Mutating a minibinder against a CarD-like RNAP-interacting domain

The target was a CarD-like/TRCF RNAP-interacting domain-containing protein from a Gemmatimonadaceae bacterium: MARQNDTMFPDIAVLDAGELRIEVSLRVRADAIEYLGHLWFTEHDRPNSAITDRAVLPGRTEEEVFGFAKRLTAAELMQRYDRAVAEKRRYRSLRRVTDSILTRIRHLHRVALVQQAGLMDEEGAAEEIAAIEKQLHELVDDLRRSAGVAEEEEGEPVR

The starting binder had 92 residues: MDFIKKIIRILARFRKRMNANLSEFEREADKFFDSDDDPDSPDFDPDDPEDEEEGFAEAIIGAVEDYLSGIRLFRKLVKKLKEEEEEEEEEE

Predicted complex (target, then binder):
């Protein structure tokens, strides 16, 4: 895999929170006239699954970005870790629900094609379509929750 | 035009529209998920996509509603054409 001009700084910090041990690294890349850093968290019991903080640590040099990361306190690093975990969990939930929706839509598409091909079993097609429709409504509700889409928007008349 | 030709035409329009929508949906989903999950990817973009997630979810919800509406319309049209053919056969 081709590398972008990224520099990895290991050993920024080690966070201990009871049974949770987290190694903090910093990944820095050049972007036009500045450098952008991202904290990288590796849980000790899951060393193959890095968790990245999407918040940018900016600087004009790699040393400025590194200095910024080194000045973060353990409490600040833990807050960023907690946020990164929540963001990763939400993103994975969105992916999972979206994949499920696509699977159901593909199934619906196949039912329509089978009916079109001259297999005119309307009762069977109606049952399949109704079942898929119910599953899609449930998945849409799941998607709203995963994306944080508000459901209260139509309840307030505005003058 | 006879009943069978009308049904075939309706089904072809339905399939064409739904195929186009599904292809666009798959393309947008692939674009959204392929570039954001792997910080080691050469295409990694550290920009904040919070509004992109809500926009993506709204697009997905809209696509689901479009598919369901299309299915309902398709079944209504097929039923109507069957009723028209039956009425013609029962001429008074």
């Amino acid at each position: 895999m081709a590398r972008q001009n990224d520099t990895m700084f290991p050993d920024i910090a080690v966070l201990d929170a009871g049974e949770l041990r987290i190694e903090v690294s910093l990944r820095v890349r050049a972007d036009a006239i500045e450098y952008l850093g991202h904290l990288w968290f590796t849980e000790h019991d899951r060393p193959n699954s890095a968790i990245t903080d999407r918040a940018v640590l900016p600087g004009r040099t790699e040393e400025e970005v590194f200095g910024f990361a080194k000045r973060l306190t353990a409490a600040e690093l833990m807050q960023r870790y907690d946020r990164a975990v929540a963001e990763k969990r939400r993103y994975r939930s969105l992916r999972r629900v979206t994949d499920s929706i696509l699977t159901r839509i593909r199934h619906l598409h196949r039912v329509a094609l089978v009916q079109q091909a001259g297999l005119m079993d309307e009762e069977g097609a109606a049952e399949e379509i109704a079942a898929i429709e119910k599953q899609l409504h449930e998945l849409v509700d799941d998607l709203r929750r995963s994306a944080g889409v508000a459901e209260e928007e139509e309840g307030e008349p505005v003058r | 035009m006879d009943f069978i030709k009308k049904i075939i035409r309706i089904l072809a329009r339905f399939r064409k529209r739904m195929n186009a929508n599904l292809s666009e949906f798959e393309r947008e989903a692939d674009k959204f998920f392929d570039s954001d999950d792997d910080p080691d990817s050469p295409d990694f973009d550290p920009d904040d996509p919070e509004d992109e997630e809500e926009g993506f979810a709204e697009a997905i919800i809209g696509a689901v509603e479009d598919y369901l509406s299309g299915i309902r319309l398709f079944r209504k049209l097929v039923k109507k054409l069957k009723e028209e053919e039956e009425e013609e056969e029962e001429e008074e």

The site lay mainly on the target's helices, where a hydrophobic strip including Leu94, Ile101, Ile105, Leu108, Val140 and Leu143 ran between charged residues. The binder laid two helices against it, and their acidic connecting loop reached toward the target's Tyr91, Arg95 and nearby strands. All structures here were predicted, and every effect on binding is a computed judgment of the modelled interface, not a measurement.

1. p.Leu11Gln outperformed the start in silico and became the working design. In the binder's first helix, Leu11 had only grazed the target's Gln116, whereas glutamine packed against it. An amide probably suited this polar neighbor better, enough to outweigh the salt bridges lost to the target's Arg95 and Arg54.

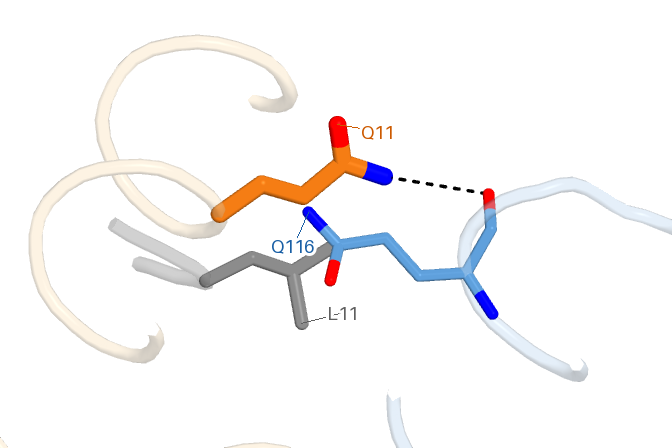
p.Leu11Gln beside the target's Gln116, with the old side chain in gray, the new one in orange and target residues in blue. The close-ups each come from a single predicted structure, whose polar contacts are dashed; a bond that most other predictions lack is treated as absent in the text.

2. p.Arg15Leu was inferior by the score and was dropped. One helical turn along, the arginine had scarcely met the target's Leu113, while leucine packed on both Leu113 and His109. The added contact does not explain the decline, though this position may prefer a polar side chain.

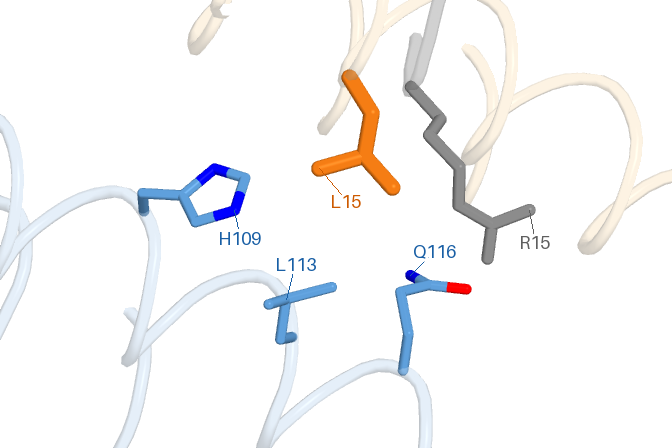
p.Arg15Leu with the target's His109, Leu113 and Gln116.

3. p.Asp45Glu scored about level with the working design and was not kept. Neither acid made lasting contact with the target from this loop position, so the extra methylene apparently mattered little.

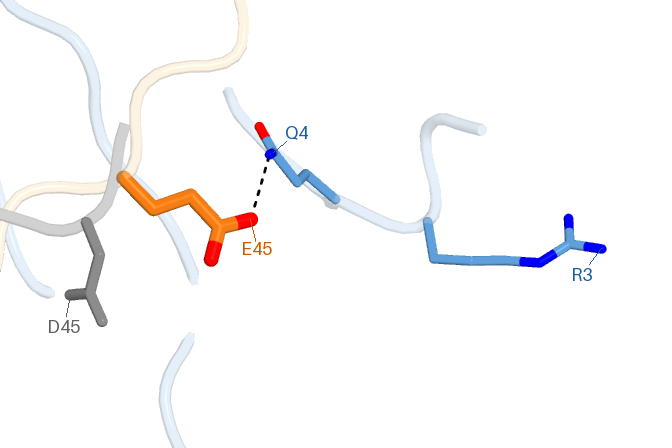
p.Asp45Glu with the target's Arg3 and Gln4.

4. The pair p.Arg72Ile/p.Arg75Ser underperformed in silico and was discarded. In the second helix, Arg72 had formed a salt bridge with the target's Glu133, and Arg75 had hydrogen-bonded to Gln115 while lying against Ala126 and Ile129. Neither shorter, uncharged replacement held on to the target, which plausibly explained the decline, although their shares could not be separated.

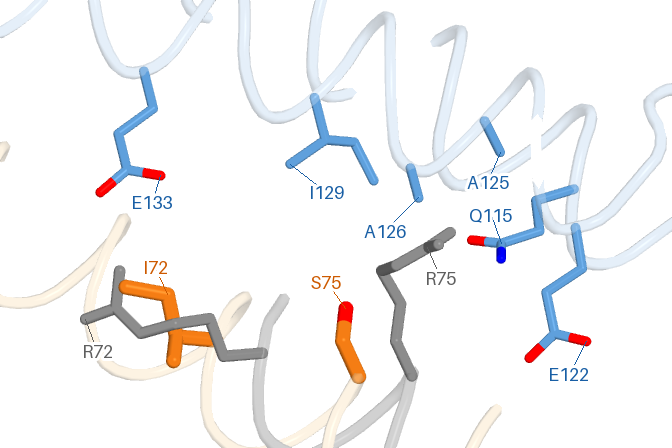
p.Arg72Ile/p.Arg75Ser with the target's Gln115, Ala126, Ile129 and Glu133.

5. p.Phe25Leu/p.Asp45Leu/p.Lys82Met proved superior by the score, and all three mutations entered the working design. In the first helix, Leu25 kept the phenylalanine's contact with the target's Ile105 but gave up Ile101 and Leu102. Leu45 settled against the target's Thr52 and Arg54, where aspartate had found no partner, and residue 82 stayed clear of the target. The new loop packing was an attractive explanation, but no variant isolated it.

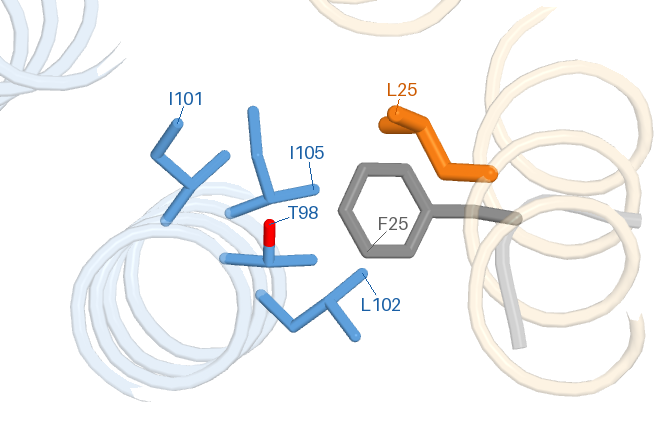
p.Phe25Leu with the target's Thr98, Ile101, Leu102 and Ile105.

6. With p.Lys16Asp the score was essentially unchanged, and lysine stayed. Neither side chain at this first-helix position engaged the target, which probably explained why the charge reversal was tolerated.

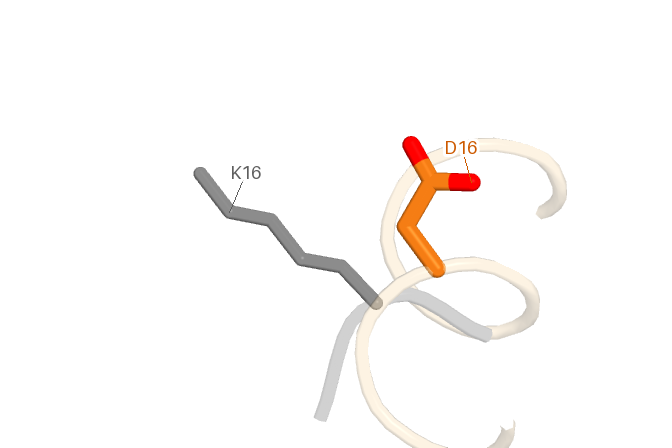
p.Lys16Asp, with no target residue near enough to draw.

7. p.Phe33Thr/p.Leu45Lys/p.Tyr67Phe underperformed badly in silico and was set aside. The binder's Phe33 had spread its ring across the target's Tyr91, Leu94, Arg95 and Thr98, but threonine merely brushed Arg95. Lys45 lost the leucine's packing, perhaps repelled by the target's Arg54. In the second helix, Phe67 preserved the tyrosine's packing but lacked the hydroxyl to hydrogen-bond with the target's His109. The binder also shifted on the site, and any of these losses could have contributed.

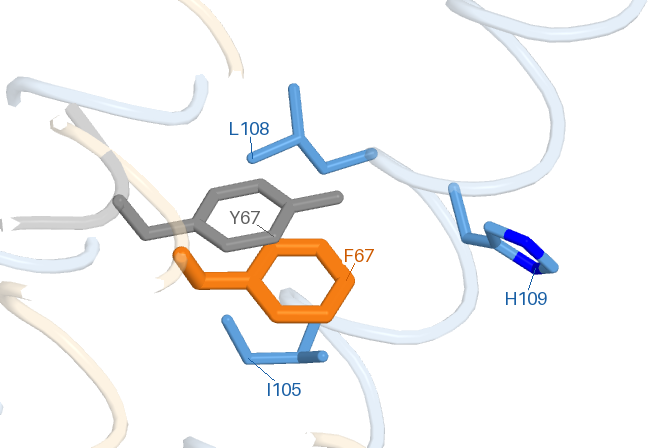
p.Tyr67Phe with the target's Ile105, Leu108 and His109.

8. p.Pro39Asp/p.Glu50Pro came out inferior by the score and went no further. In the loop, Pro39 had rested on the target's Arg92 and made a backbone hydrogen bond to Lys88. Aspartate instead formed a salt bridge with Arg92, while the binder's Asp40 lost its own, suggesting an exchange with little net gain. Early in the second helix, Pro50 forfeited the glutamate's salt bridge to the target's Arg90.

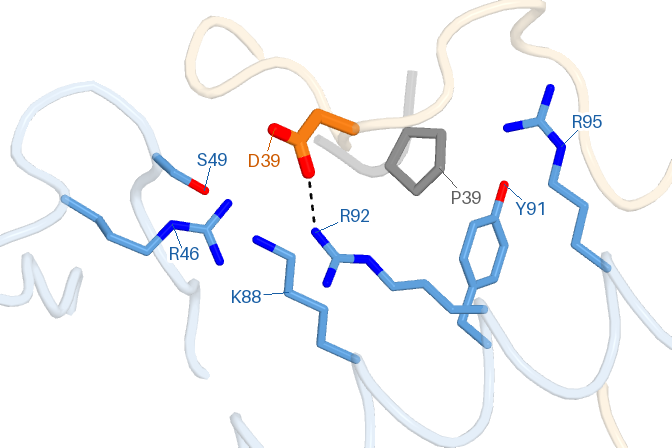
p.Pro39Asp with the target's Lys88, Tyr91, Arg92 and Arg95.

9. p.Leu45Glu/p.Ile60Asn/p.Tyr67Ala was far inferior by the score, so the working design stood. Glu45 left the target's Thr52 and Arg54 and only skimmed Arg29. In the second helix, Asn60 put an amide against the target's hydrophobic Leu143 and lost Ile101, while Ala67 retained Ile105 but no longer reached Leu108 or His109. Together they probably stripped too much nonpolar packing from the interface.

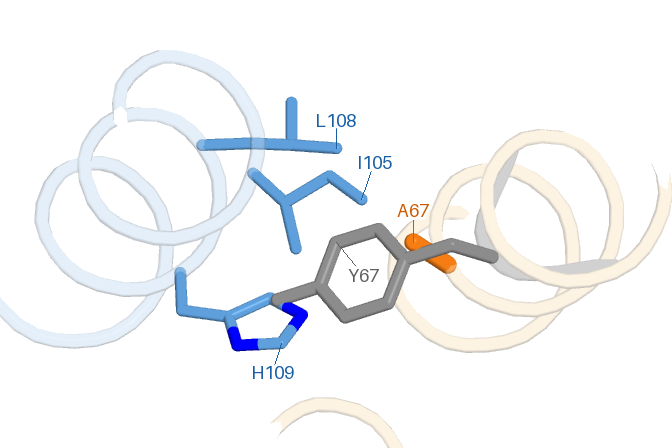
p.Tyr67Ala with the target's Ile105, Leu108 and His109.

10. p.Arg15Gln/p.Leu45Ile made no clear difference in silico and was not adopted. Gln15 still packed on the target's Leu113, though without the hydrogen bond that arginine had by then made to Gln116. Ile45 stayed on the target's Arg54 and traded Thr52 for His38. Unless opposing effects cancelled, another polar residue served at 15 and another aliphatic one at 45.

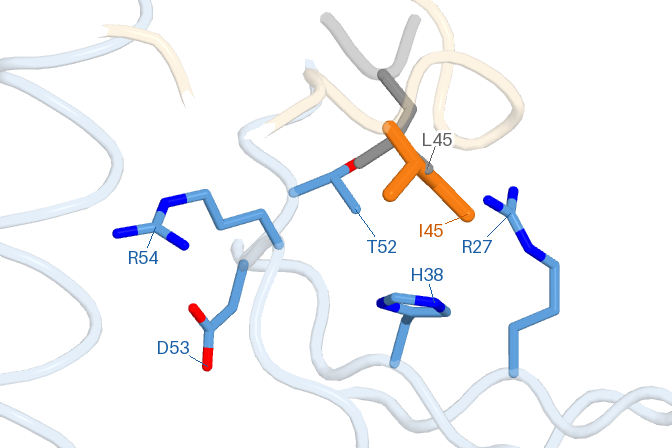
p.Leu45Ile with the target's His38, Thr52 and Arg54.

11. p.Ala12Tyr/p.Val78Arg outperformed the working design in silico and replaced it. Val78 had sat unengaged in the second helix, whereas the longer, positive arginine formed a salt bridge with the target's Glu122. Tyr12 made no steady contact where alanine had grazed the target's Gln116, but the binder's nearby Phe14 now packed there. The salt bridge was the most direct explanation, although an indirect contribution from Tyr12 remained possible.

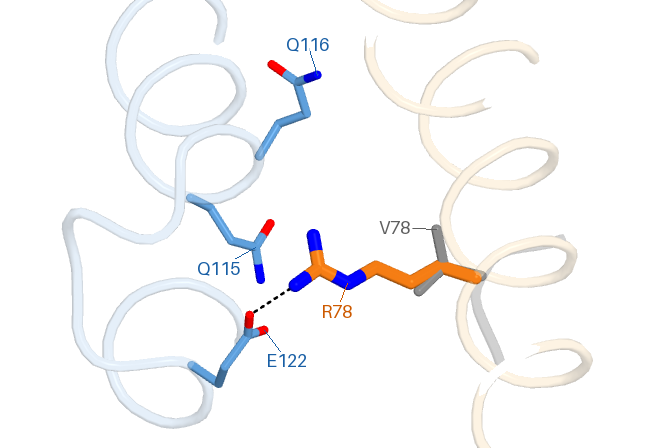
p.Val78Arg with the target's Gln115, Gln116 and Glu122.

12. p.Ala29Gln/p.Pro46Glu/p.Ala57Asn underperformed by a wide margin in silico and was abandoned. In the first helix, Ala29 had lightly touched the target's Thr98 and Leu102, while glutamine packed on Arg95 and Thr98 and hydrogen-bonded to Asp99. In the loop, Glu46 lost the proline's contact with the target's Glu87, possibly through charge repulsion. Asn57, in the second helix, kept the target's Leu143 and added Ala147. The binder moved and its Phe33 came off Thr98, so larger polar residues may have crowded positions suited to alanine.

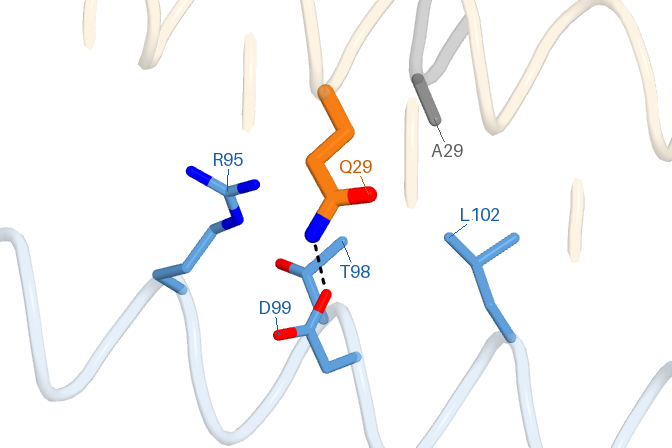
p.Ala29Gln with the target's Arg95, Thr98, Asp99 and Leu102.

13. On its own, p.Asn19Met was inferior by the score, and asparagine was retained. This first-helix residue had hydrogen-bonded to the target's His109, against which methionine merely packed. The binder's Gln11, Phe14 and Leu22 also lost contacts, suggesting that the hydrogen bond had helped seat the helix.

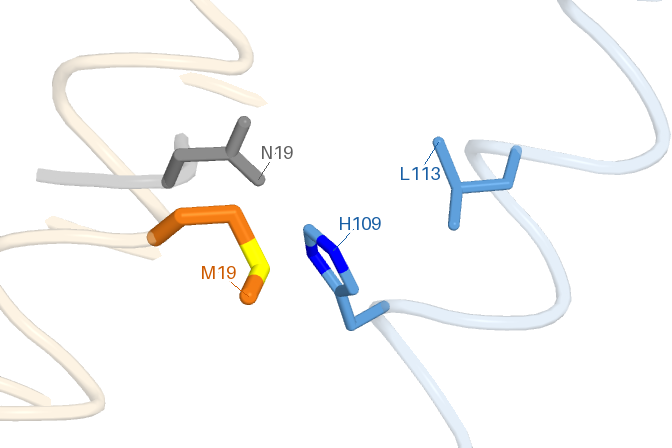
p.Asn19Met with the target's His109 and Leu113.

14. p.Lys16Asp, tried on the newer working design, scored about even with it and was left out. As before, neither lysine nor aspartate had a steady partner on the target.

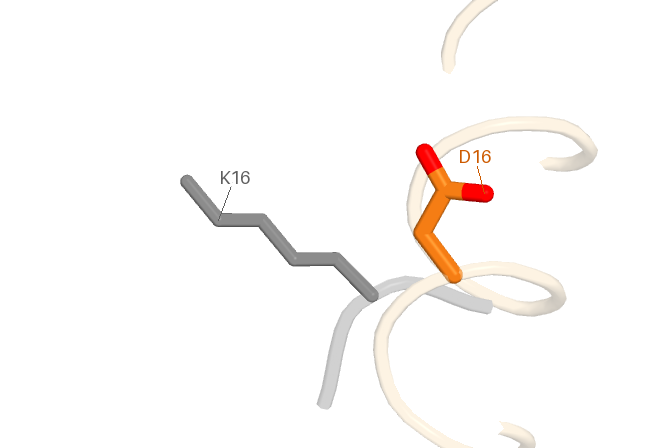
p.Lys16Asp, with no target residue within drawing distance.

15. p.Phe44Asp/p.Ile60Val underperformed in silico and was not carried forward. The loop's Phe44 had packed on the target's Lys88 and Tyr91 and made a backbone hydrogen bond to Thr52, all of which aspartate lost. Val60 kept the target's Leu143 and picked up Ile101, so the missing ring seemed the likelier cause, though neither mutation was tested alone.

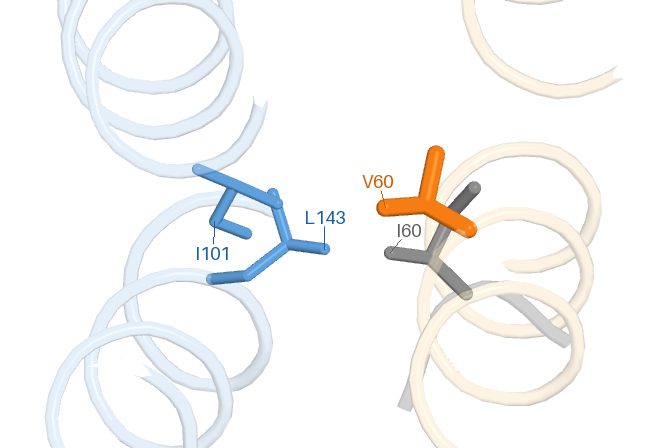
p.Ile60Val with the target's Ile101 and Leu143.

The best design overall came from round 11 and carried p.Leu11Gln/p.Ala12Tyr/p.Phe25Leu/p.Asp45Leu/p.Val78Arg/p.Lys82Met. It was far superior to the start by the score, with a confidently predicted interface: MDFIKKIIRIQYRFRKRMNANLSELEREADKFFDSDDDPDSPDFLPDDPEDEEEGFAEAIIGAVEDYLSGIRLFRKLRKKLMEEEEEEEEEE

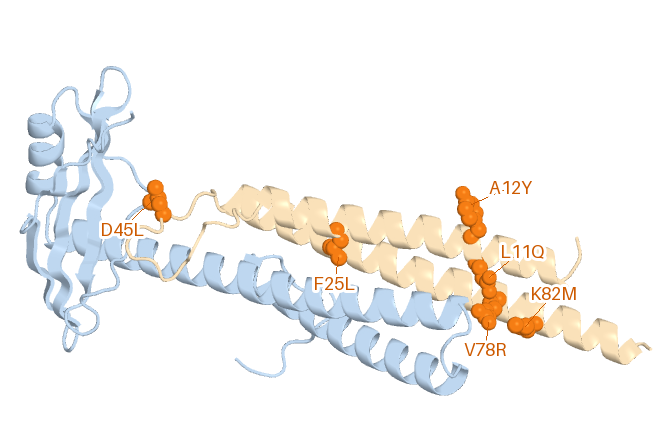
The whole final complex, with the target in pale blue, the binder in pale orange and side chains that differ from the start as orange spheres.

For this target, the predictions favored a nonpolar center, with the binder's Leu25, Phe56, Ala57, Ile60, Ile61 and Val64 covering the helical strip and Tyr67 both packing there and hydrogen-bonding to the target's His109. In the loop, they favored aromatics at 33 and 44 against the target's Tyr91, and leucine or isoleucine at 45 against Arg54. Single mutations supported polar binder residues at 11 and 19, facing Gln116 and His109, and argued against leucine at 15. At the edges, the favored design paired the binder's Arg72 and Arg78 with the target's Glu133 and Glu122, and its Asp40 and Glu50 with Arg92 and Arg90, while charge at 16 mattered little. The changes to avoid, inferred mostly from combined mutations, were removing the aromatic rings, breaking those salt bridges and putting polar side chains at 29, 57 or 60.